# A nanobody against a Streptomyces winged helix-turn-helix regulator

Our starting design is a 118-residue nanobody that rests its three CDR loops, and a little of its framework, against a mostly helical surface. That surface belongs to our target, a winged helix-turn-helix transcriptional regulator from Streptomyces.

Here is the target: MTRKRARDTDVCGVTAAVAVIDGKWKTLLLWLLEAGPHRPGELRRKIPDISEKVLTQALREMESDELVHREVHDVVPPKTVYSLTEEGRALSAALAPVAAWGHRRIDRLVAERVVPS

And here is the starting nanobody: QVQLVESGGGLVQAGGSLRLSCVVSGSISSLNYVGWYRQAPGKQRELVAAIFGASSTYYVDSVKGRFTISKDNAKKTVYLQMNSLKPEDTADYFCNLRSFLEGYVNVWGQGTQVTVSS

Backbone model:
């Protein structure tokens, strides 16, 4: 293997950022964890539609992307707590203008469905 | 179920200040997104300031440095402190609450009028 082909995530910052928040749940988890550390059970109670398997997978992917920190307390059974890393907090802050844009888009789409008389 | 009641509007001279309040009534577990919007006569409603997550905020450029959004989770209240008001800030001001977590909530208050005279 003589040369690795460049990916969009290697050369486009927006593509790289979007890649770490892929899927339905990661942006929501990012914002829940901004409020403070959570155990997996607490996250599931706040997102009742997420399955335990999907939550665990999303959190592992976010840990691999250095967005969350997983702390395992030395007890039996082990107690796991997730929190944002410095990088996760930086990404969350960077998403605020995007979220504002998205909310204006929601306003536009809702207005198109409900035509004022 | 969930209702929003705005208050604090009124008539004020240019350069003055007002503090708007948005009280959330009913059962809701969190203030995931609360935005202050404004609508002048003949114009579309525009986002002015928003608070989301634990502490993330957004301001439209025309109000940066003059307006401050904040919340009090214990009182289920969101505030918009409006300083250095200008005649172009004259509008009906509405608060909006959105949450995915409570079975999709997207509710508006009835608004409070702010009039800034020169």
């Amino acid at each position: 293997m003589t040369r690795k082909r460049a990916r969009d995530t290697d050369v486009c910052g927006v593509t790289a950022a979007v890649a770490v928040i892929d899927g339905k749940w990661k942006t929501l988890l990012l914002w829940l964890l901004e409020a403070g550390p959570h155990r997996p059970g607490e996250l599931r109670r706040k997102i009742p539609d997420i399955s335990e398997k999907v939550l665990t997978q999303a959190l592992r992917e976010m840990e691999s992307d250095e967005l969350v920190h997983r702390e395992v307390h030395d007890v039996v059974p082990p107690k796991t707590v997730y929190s944002l890393t410095e990088e996760g907090r930086a990404l969350s802050a960077a998403l605020a203008p995007v979220a504002a844009w998205g909310h204006r888009r929601i306003d536009r789409l809702v207005a198109e469905r409900v035509v004022p008389s | 179920q969930v209702q929003l009641v705005e208050s604090g509007g009124g008539l004020v001279q240019a350069g003055g200040s007002l503090r708007l309040s948005c009280v959330v009534s009913g059962s809701i577990s969190s203030l995931n997104y609360v935005g202050w919007y404004r609508q002048a006569p003949g114009k579309q409603r525009e986002l002015v300031a928003a608070i989301f997550g634990a502490s993330s905020t957004y301001y439209v450029d025309s109000v940066k440095g003059r307006f401050t959004i904040s919340k009090d989770n214990a009182k289920k209240t969101v505030y918009l402190q409006m300083n250095s008001l200008k005649p172009e800030d004259t509008a009906d001001y509405f608060c909006n609450l959105r949450s995915f977590l409570e079975g999709y909530v997207n509710v508006w208050g009835q608004g409070t009028q702010v009039t800034v005279s020169s």

We number each chain sequentially, without an antibody scheme. CDR2 lies across target Glu34 and a patch of alanines at 96, 99 and 100. In CDR1, Tyr33 leans on target His103. In CDR3, Arg98 pairs with target Asp107, while Phe100 and Leu101 cover target Leu28.

Every structure and binding effect we discuss is inferred by computation rather than observed. We compare each design with the current lead, the best so far, beginning with this one. Changes always refer to the nanobody.

## S56N+Y58R

We begin in CDR2, where Ser56 hydrogen-bonds to target Glu34, and Tyr58 rests on target Ala100 and hydrogen-bonds to Arg104. With S56N+Y58R, the nanobody is predicted to bind far more loosely.

No reliable pose emerges. Arginine may be unwelcome near the target's positive Arg104, but we can't separate the two changes.

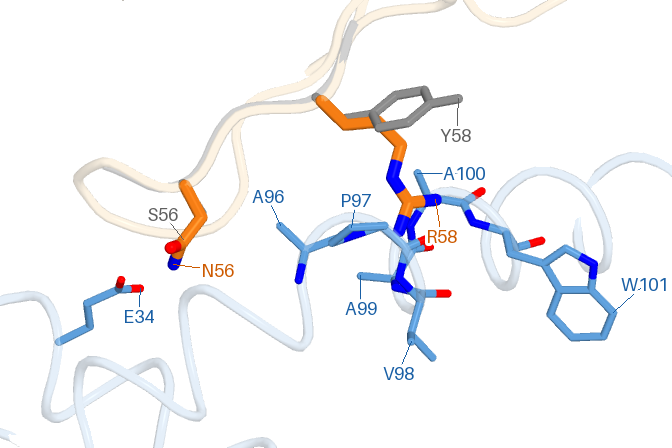
S56N+Y58R is laid onto the earlier pose near target Glu34 and Ala100, with old side chains gray, new ones orange and target residues blue. Throughout, dashed lines are the polar contacts of just the one model drawn; some don't hold up in repeat predictions, and the text doesn't count them.

## Y33F

Y33F removes just the hydroxyl from the ring that leans on target His103. With the current lead as our baseline, this lowers predicted affinity.

The placement becomes uncertain, so we can only suspect that this position benefits from a polar group on its ring.

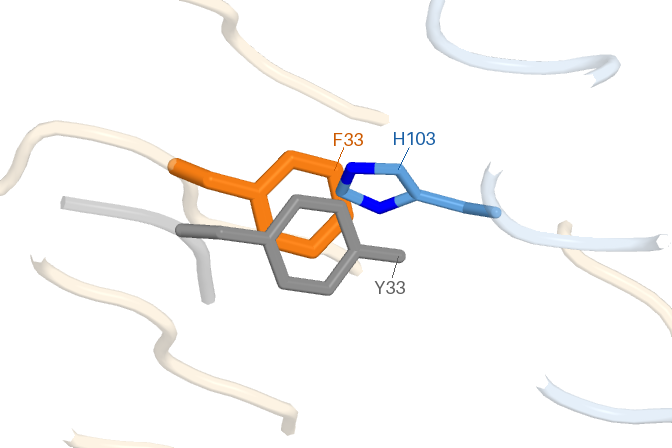
Y33F is shown beside target His103.

## R98N+F100L

Now to CDR3. Arg98 packs against and hydrogen-bonds to target His103, besides its salt bridge to Asp107, and Phe100 covers target Leu28. The computed effect of R98N+F100L on binding is a large reduction.

We get no trustworthy pose. A short, neutral asparagine cannot form that salt bridge, which plausibly contributes.

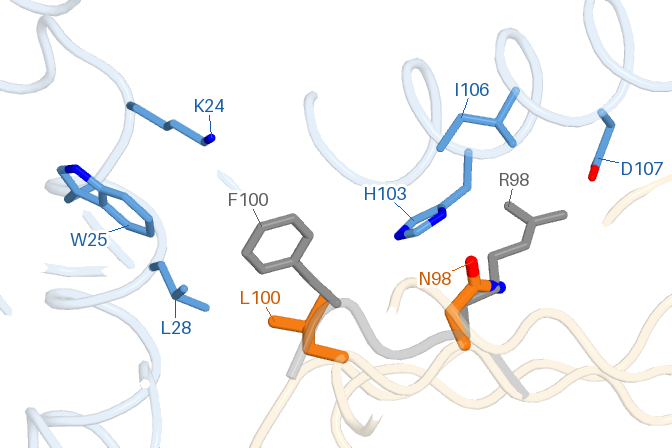
R98N+F100L is overlaid on the earlier pose near target Leu28, His103 and Asp107.

## F52L

Phe52 lies over target Ala96 and Ala99, and F52L trades its ring for a branched chain. The variant's predicted binding is worse than the current lead's.

Its position is unresolved. Alanines leave a helix surface shallow, and a broad ring probably covers it better.

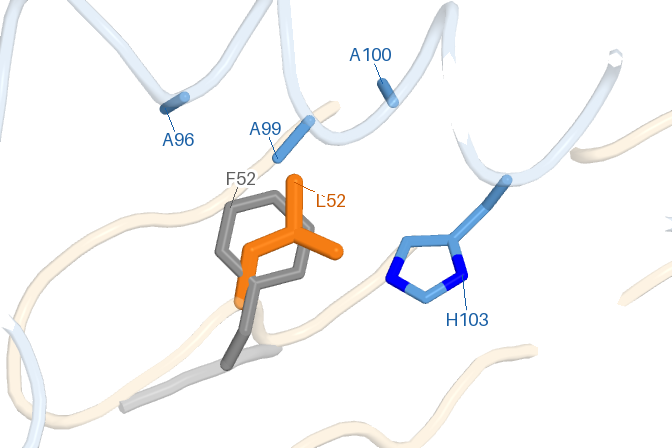
F52L is overlaid on the earlier pose beside target Ala96, Ala99, Ala100 and His103.

## S55H+S56T

Ser55 only grazes target Glu34, while Ser56 hydrogen-bonds to it. For S55H+S56T, the affinity prediction is an improvement, and we carry both forward.

Thr56 holds target Glu34 through both backbone and side chain, and packs against Ala93; His55 still only grazes. Elsewhere, Leu101 gains target Leu32, and Arg98 loses a hydrogen bond to target His103. Threonine may help by keeping the hydroxyl and adding a methyl, though it isn't tested alone.

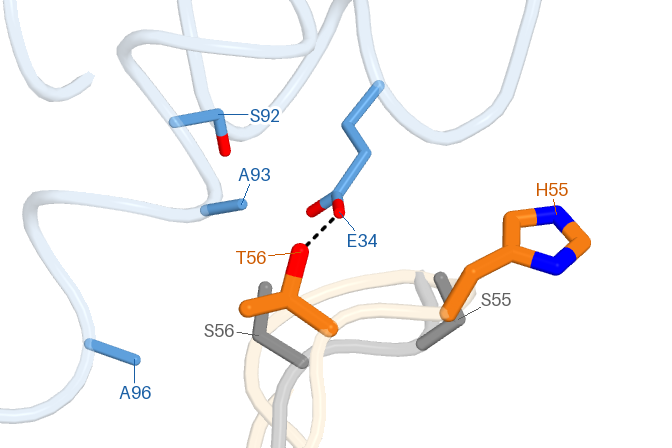
S55H+S56T appears with target Glu34, Ser92, Ala93 and Ala96.

## G53A+F100I+V105T

In the current lead, Gly53 skims target Trp31 and Glu34, Phe100 skims target Leu28 and Trp31, and Val105 has no steady partner. Introducing G53A+F100I+V105T increases predicted affinity, so all three stay.

Ala53 now packs against target Trp31 and Glu34, and Ile100 against target Leu28, while Thr105 remains unengaged. Nanobody Asn32 and Leu101 lose their packing on target Trp31 and Leu32, respectively. A closer fit at 53 and 100 may outweigh those losses.

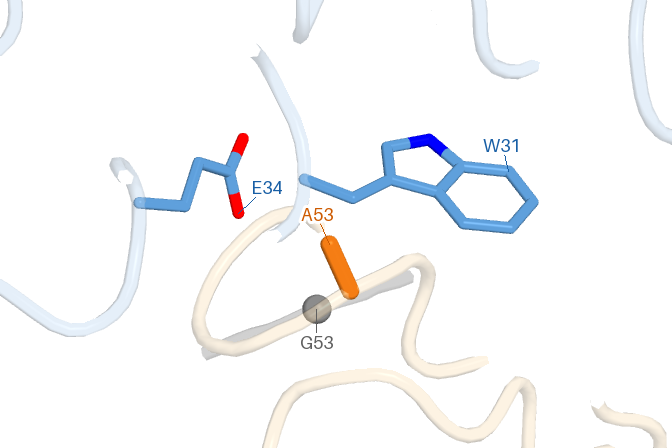
G53A is shown against target Trp31 and Glu34.

## Y33P+Y58F+R98Q

Tyr33 and Arg98 both meet target His103, Arg98 also pairs with target Asp107, and Tyr58 now spans target Ala96, Pro97 and Ala100. With Y33P+Y58F+R98Q, the nanobody is expected to bind much more loosely.

There is no dependable pose. Proline may distort CDR1, and glutamine gives up the salt bridge's charge, so we learn little about the milder Y58F.

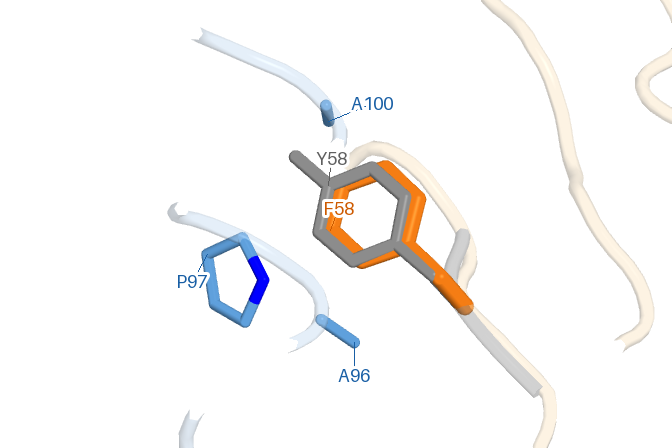
Y58F is laid onto the earlier pose over target Ala96, Pro97 and Ala100.

## L31E+H55S+T56N

Nanobody Leu31 touches target Leu32, and both His55 and Thr56 now hydrogen-bond to target Glu34. Relative to the current lead, L31E+H55S+T56N sharply lowers modelled affinity.

Asn56 keeps a bond to target Glu34, but Glu31 and Ser55 make no steady contact. Nanobody Phe52, Ala53 and Leu101 lose some packing too, suggesting that the loosening spreads across the loops.

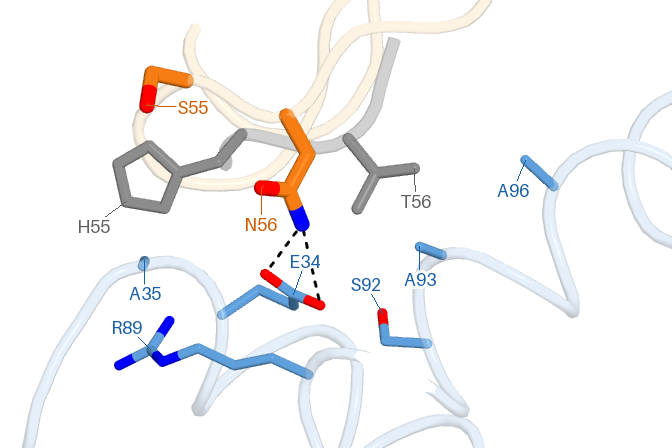
H55S+T56N appears with target Glu34, Ala35, Ser92 and Ala93.

## F52S+A54K+L101Q

Phe52 covers target Trp31 and Ala99, Ala54 fits against target Glu34 and Ala35, and Leu101 meets target Leu28 and Ile47. The predicted effect of F52S+A54K+L101Q is a large loss of binding.

No convincing pose results. Making three nonpolar contacts polar at once probably sacrifices too much packing.

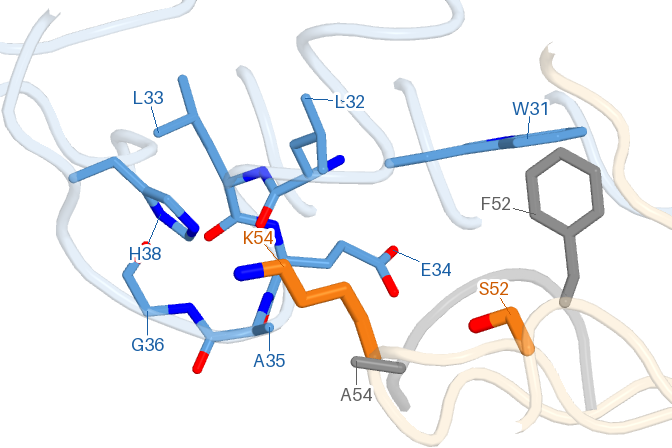
F52S+A54K is overlaid on the earlier pose near target Trp31, Glu34 and Ala35.

## R98K+L101V

R98K+L101V keeps a positive charge where Arg98 meets target His103 and Asp107, and shortens the leucine on target Leu28 and Ile47. This variant's computed binding is worse.

Lys98 preserves both contacts, and framework Tyr37 and Trp108 pick up target Asp107. Val101, however, merely brushes target Lys46. Lost reach at 101 is the likelier cause, although lysine may share the blame.

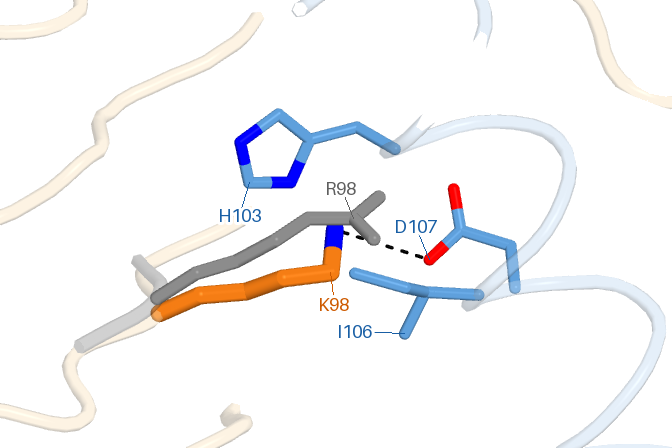
R98K is shown with target His103, Ile106 and Asp107.

## L31Y+A54E

Leu31 rests on target Leu32, while Ala54 packs against target Glu34 and Ala35, with a backbone hydrogen bond to that glutamate. For L31Y+A54E, the affinity prediction is a decline.

Tyr31 finds no steady partner, and Glu54 keeps only target Ala35. Repulsion from target Glu34 could matter, as could the lost leucine contact.

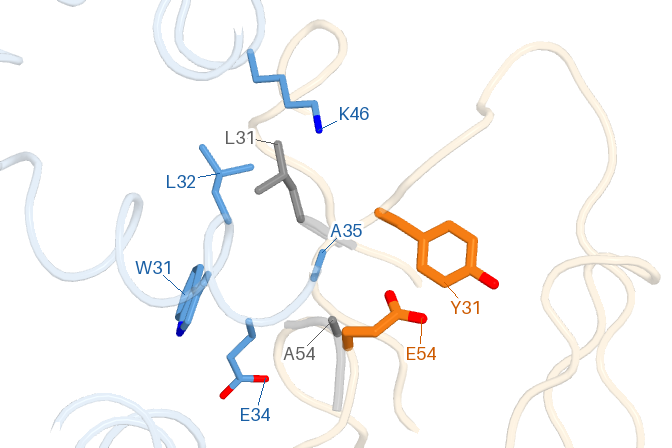
L31Y+A54E appears with target Leu32, Glu34, Ala35 and Lys46.

## L101Y

Back to Leu101, sitting against target Leu28 and Ile47. Introducing L101Y increases predicted affinity, and this becomes the current lead.

Tyr101 only lightly touches target Lys46, Ile47 and Pro48, while Thr56 gains packing on target Ala96. A longer side chain may suit that target loop, but these contacts don't really explain the gain.

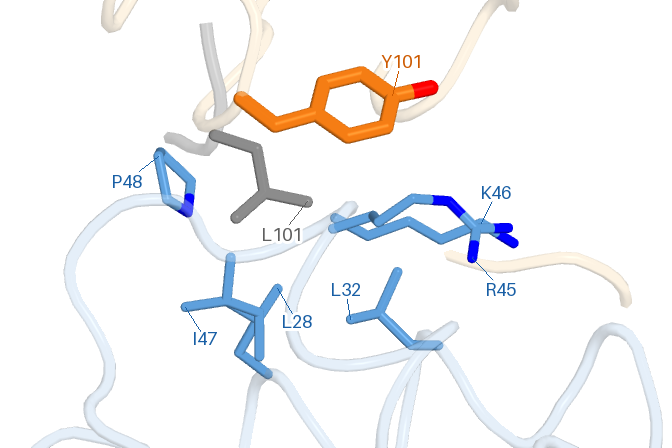
L101Y is shown near target Leu28, Lys46, Ile47 and Pro48.

## Y33F+A53K+Y104N

Tyr33 now rests on target Trp31, Ala53 on target Trp31 and Glu34, and nanobody Tyr104 has no stable contact. With Y33F+A53K+Y104N, binding is predicted to be far looser.

The pose is uncertain. Lysine may crowd the alanine's space, and remember that Y33F was unfavorable alone.

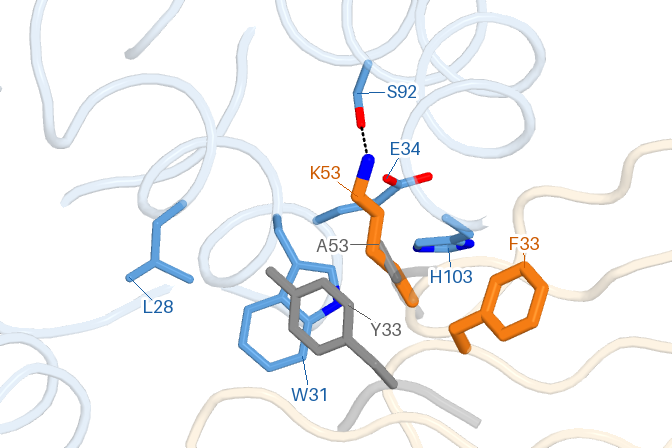
Y33F+A53K appears with target Trp31, Glu34 and His103.

## H55S+T56S+Y58D

His55 and Thr56 hydrogen-bond to target Glu34, Thr56 also bonds to target Ser92, and Tyr58 covers target Ala96, Pro97 and Ala100. Against the current lead, H55S+T56S+Y58D greatly lowers predicted affinity.

The nanobody shifts. Ser55 disengages, Ser56 just grazes target Ala96, and Asp58 keeps target Ala100 while forming a salt bridge with Arg104. That new charge pair apparently cannot repay the lost hydrogen bonds and packing.

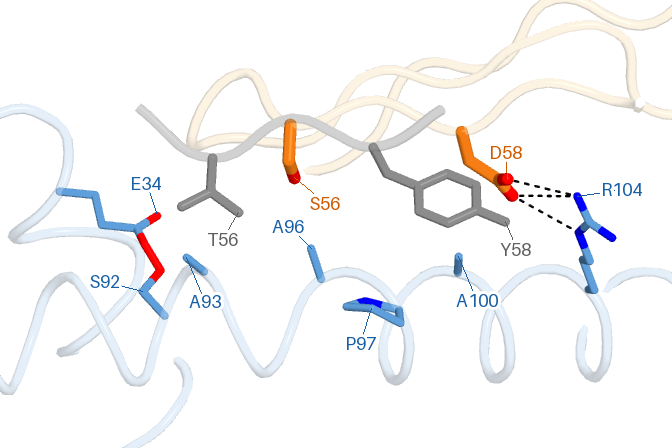
T56S+Y58D is shown with target Glu34, Ala96, Ala100 and Arg104.

## A53Y

A53Y puts a ring where a methyl meets target Trp31 and Glu34. The modelled effect on binding is a large reduction.

Tyr53 reaches target Leu28 and Trp31, but leaves Glu34. Meanwhile, Ala54 loses its packing on target Glu34, and Ile100 loses target Leu28. Since this is a single change, it is good evidence that bulk here displaces useful neighbors.

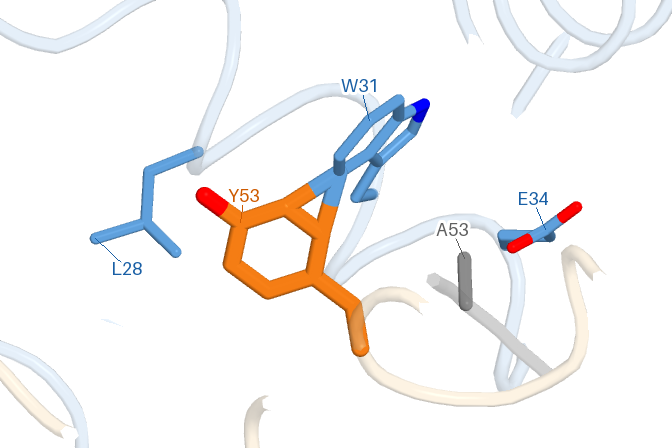
A53Y appears among target Leu28, Trp31 and Glu34.

## Y33R+A53G

Tyr33 and Ala53 share target Trp31, with Ala53 also touching target Glu34. The Y33R+A53G variant comes out far worse in predicted binding.

We have no reliable placement to inspect. Removing both a ring and a methyl may leave that tryptophan poorly covered.

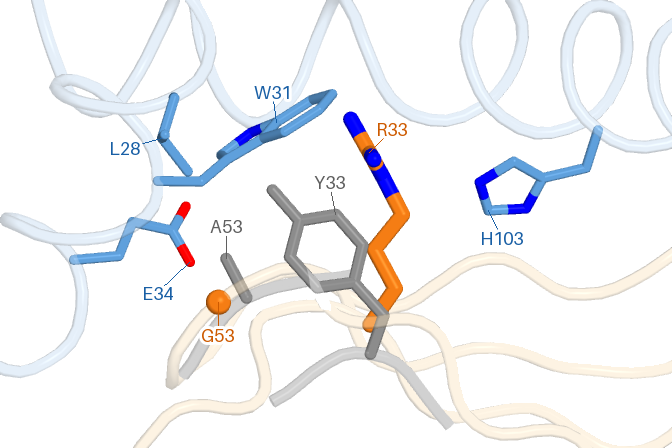
Y33R+A53G is shown near target Trp31, Glu34 and His103.

## Y33F+T56H

Again Tyr33 starts on target Trp31, while Thr56 bonds to target Glu34 and Ser92 and touches Ala96. For Y33F+T56H, the affinity prediction is a steep decline.

Phe33 packs against target His103 instead. His56 retains one bond to target Glu34, but the backbone bond and the Ser92 bond disappear. Nanobody Leu47, Phe52 and Ala53 lose packing, so histidine's bulk may compound the cost of Y33F.

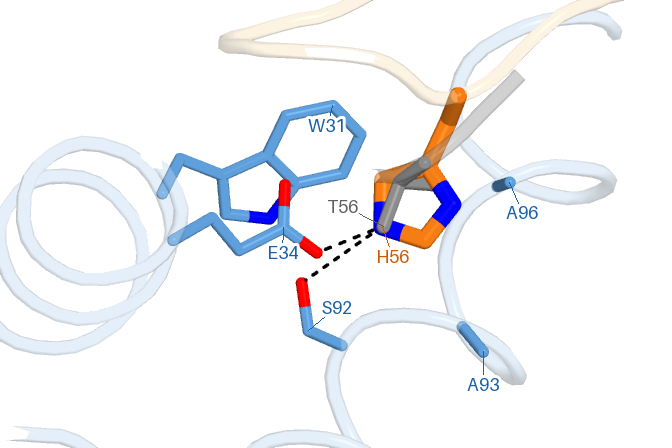
T56H appears with target Glu34, Ser92, Ala93 and Ala96.

## Y33H+E102G

Here Tyr33, on target Trp31, changes together with Glu102, which has no steady target contact. Introducing Y33H+E102G increases computed affinity, and we keep both.

His33 packs against target Trp31 and His103 and hydrogen-bonds to the latter, while nanobody Leu31 gains target Lys46. A compact polar ring seems well suited here. Gly102 stays unengaged, but could contribute through loop flexibility or the removed charge.

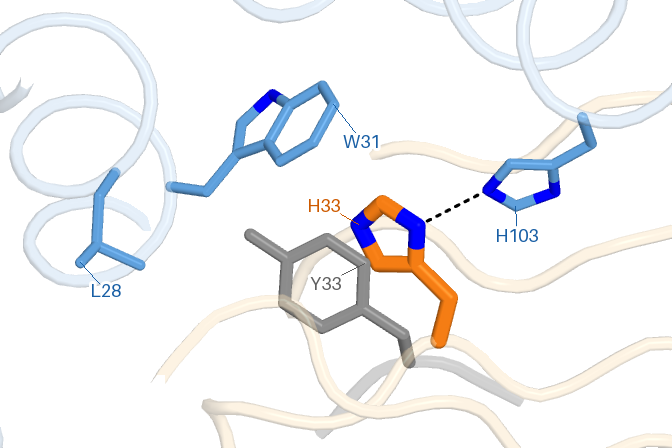
Y33H is shown with target Leu28, Trp31 and His103.

## A53L+R98K+I100L

Ala53 meets target Trp31 and Glu34, Arg98 holds target His103 and Asp107, and Ile100 covers target Leu28. With A53L+R98K+I100L, the nanobody is predicted to bind much more loosely.

Lys98 keeps arginine's contacts, but Leu53 trades target Glu34 for Leu32, and Leu100 hardly reaches target Leu28. Ala54 and His55 each lose part of their hold on target Glu34. As with A53Y, we suspect crowding.

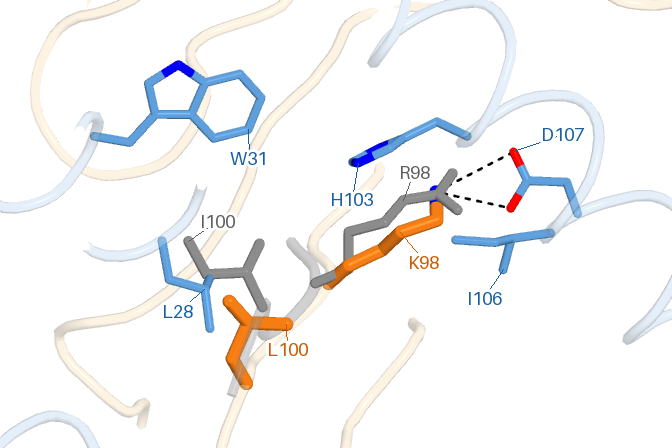
R98K+I100L appears with target Leu28, Trp31, His103 and Asp107.

## What this target asks of a binder

Our best design carries Y33H+G53A+S55H+S56T+F100I+L101Y+E102G+V105T. Its predicted binding is far better than the starting design's, and its interface is modelled with confidence.

Here is its sequence: QVQLVESGGGLVQAGGSLRLSCVVSGSISSLNHVGWYRQAPGKQRELVAAIFAAHTTYYVDSVKGRFTISKDNAKKTVYLQMNSLKPEDTADYFCNLRSIYGGYTNVWGQGTQVTVSS

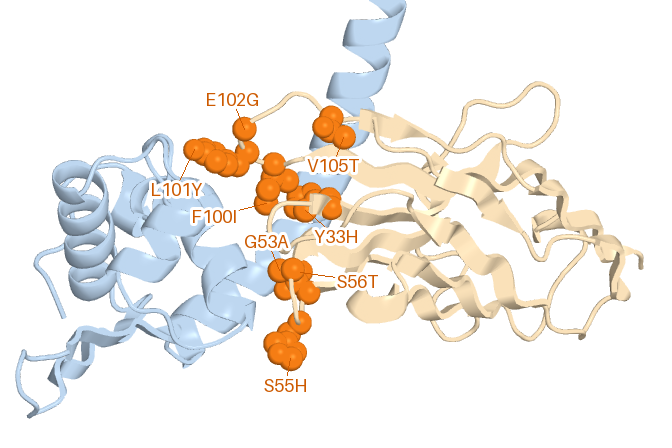
The whole complex shows the target in pale blue and the nanobody in pale orange, with side chains that differ from the start as orange spheres.

The predictions favor a CDR2 that fits closely around target Glu34, with small alanines at 53 and 54, backbone hydrogen bonds from Ala54, His55 and Thr56, and the threonine's hydroxyl. On either side, they favor aromatic rings at 52 and 58 over the target's alanine-rich helix.

They also favor a polar ring at nanobody position 33, joining target Trp31 and His103, and a positive charge at 98 facing target Asp107. Arginine is the supported choice there, since lysine appears only in losing combinations. Nonpolar Leu31 and Ile100 cover target Leu32 and Leu28, respectively. Position 101 suits tyrosine, which in this final model packs against target Trp25, Leu28 and the Ile47 to Asp49 loop, and hydrogen-bonds to Asp49.

What the predictions discourage most directly is bulk at 53, leucine at 52 and phenylalanine at 33. Combined changes also warn against charges at 54 or 58, shortening 101, and trading the hold on target Glu34 for a salt bridge elsewhere.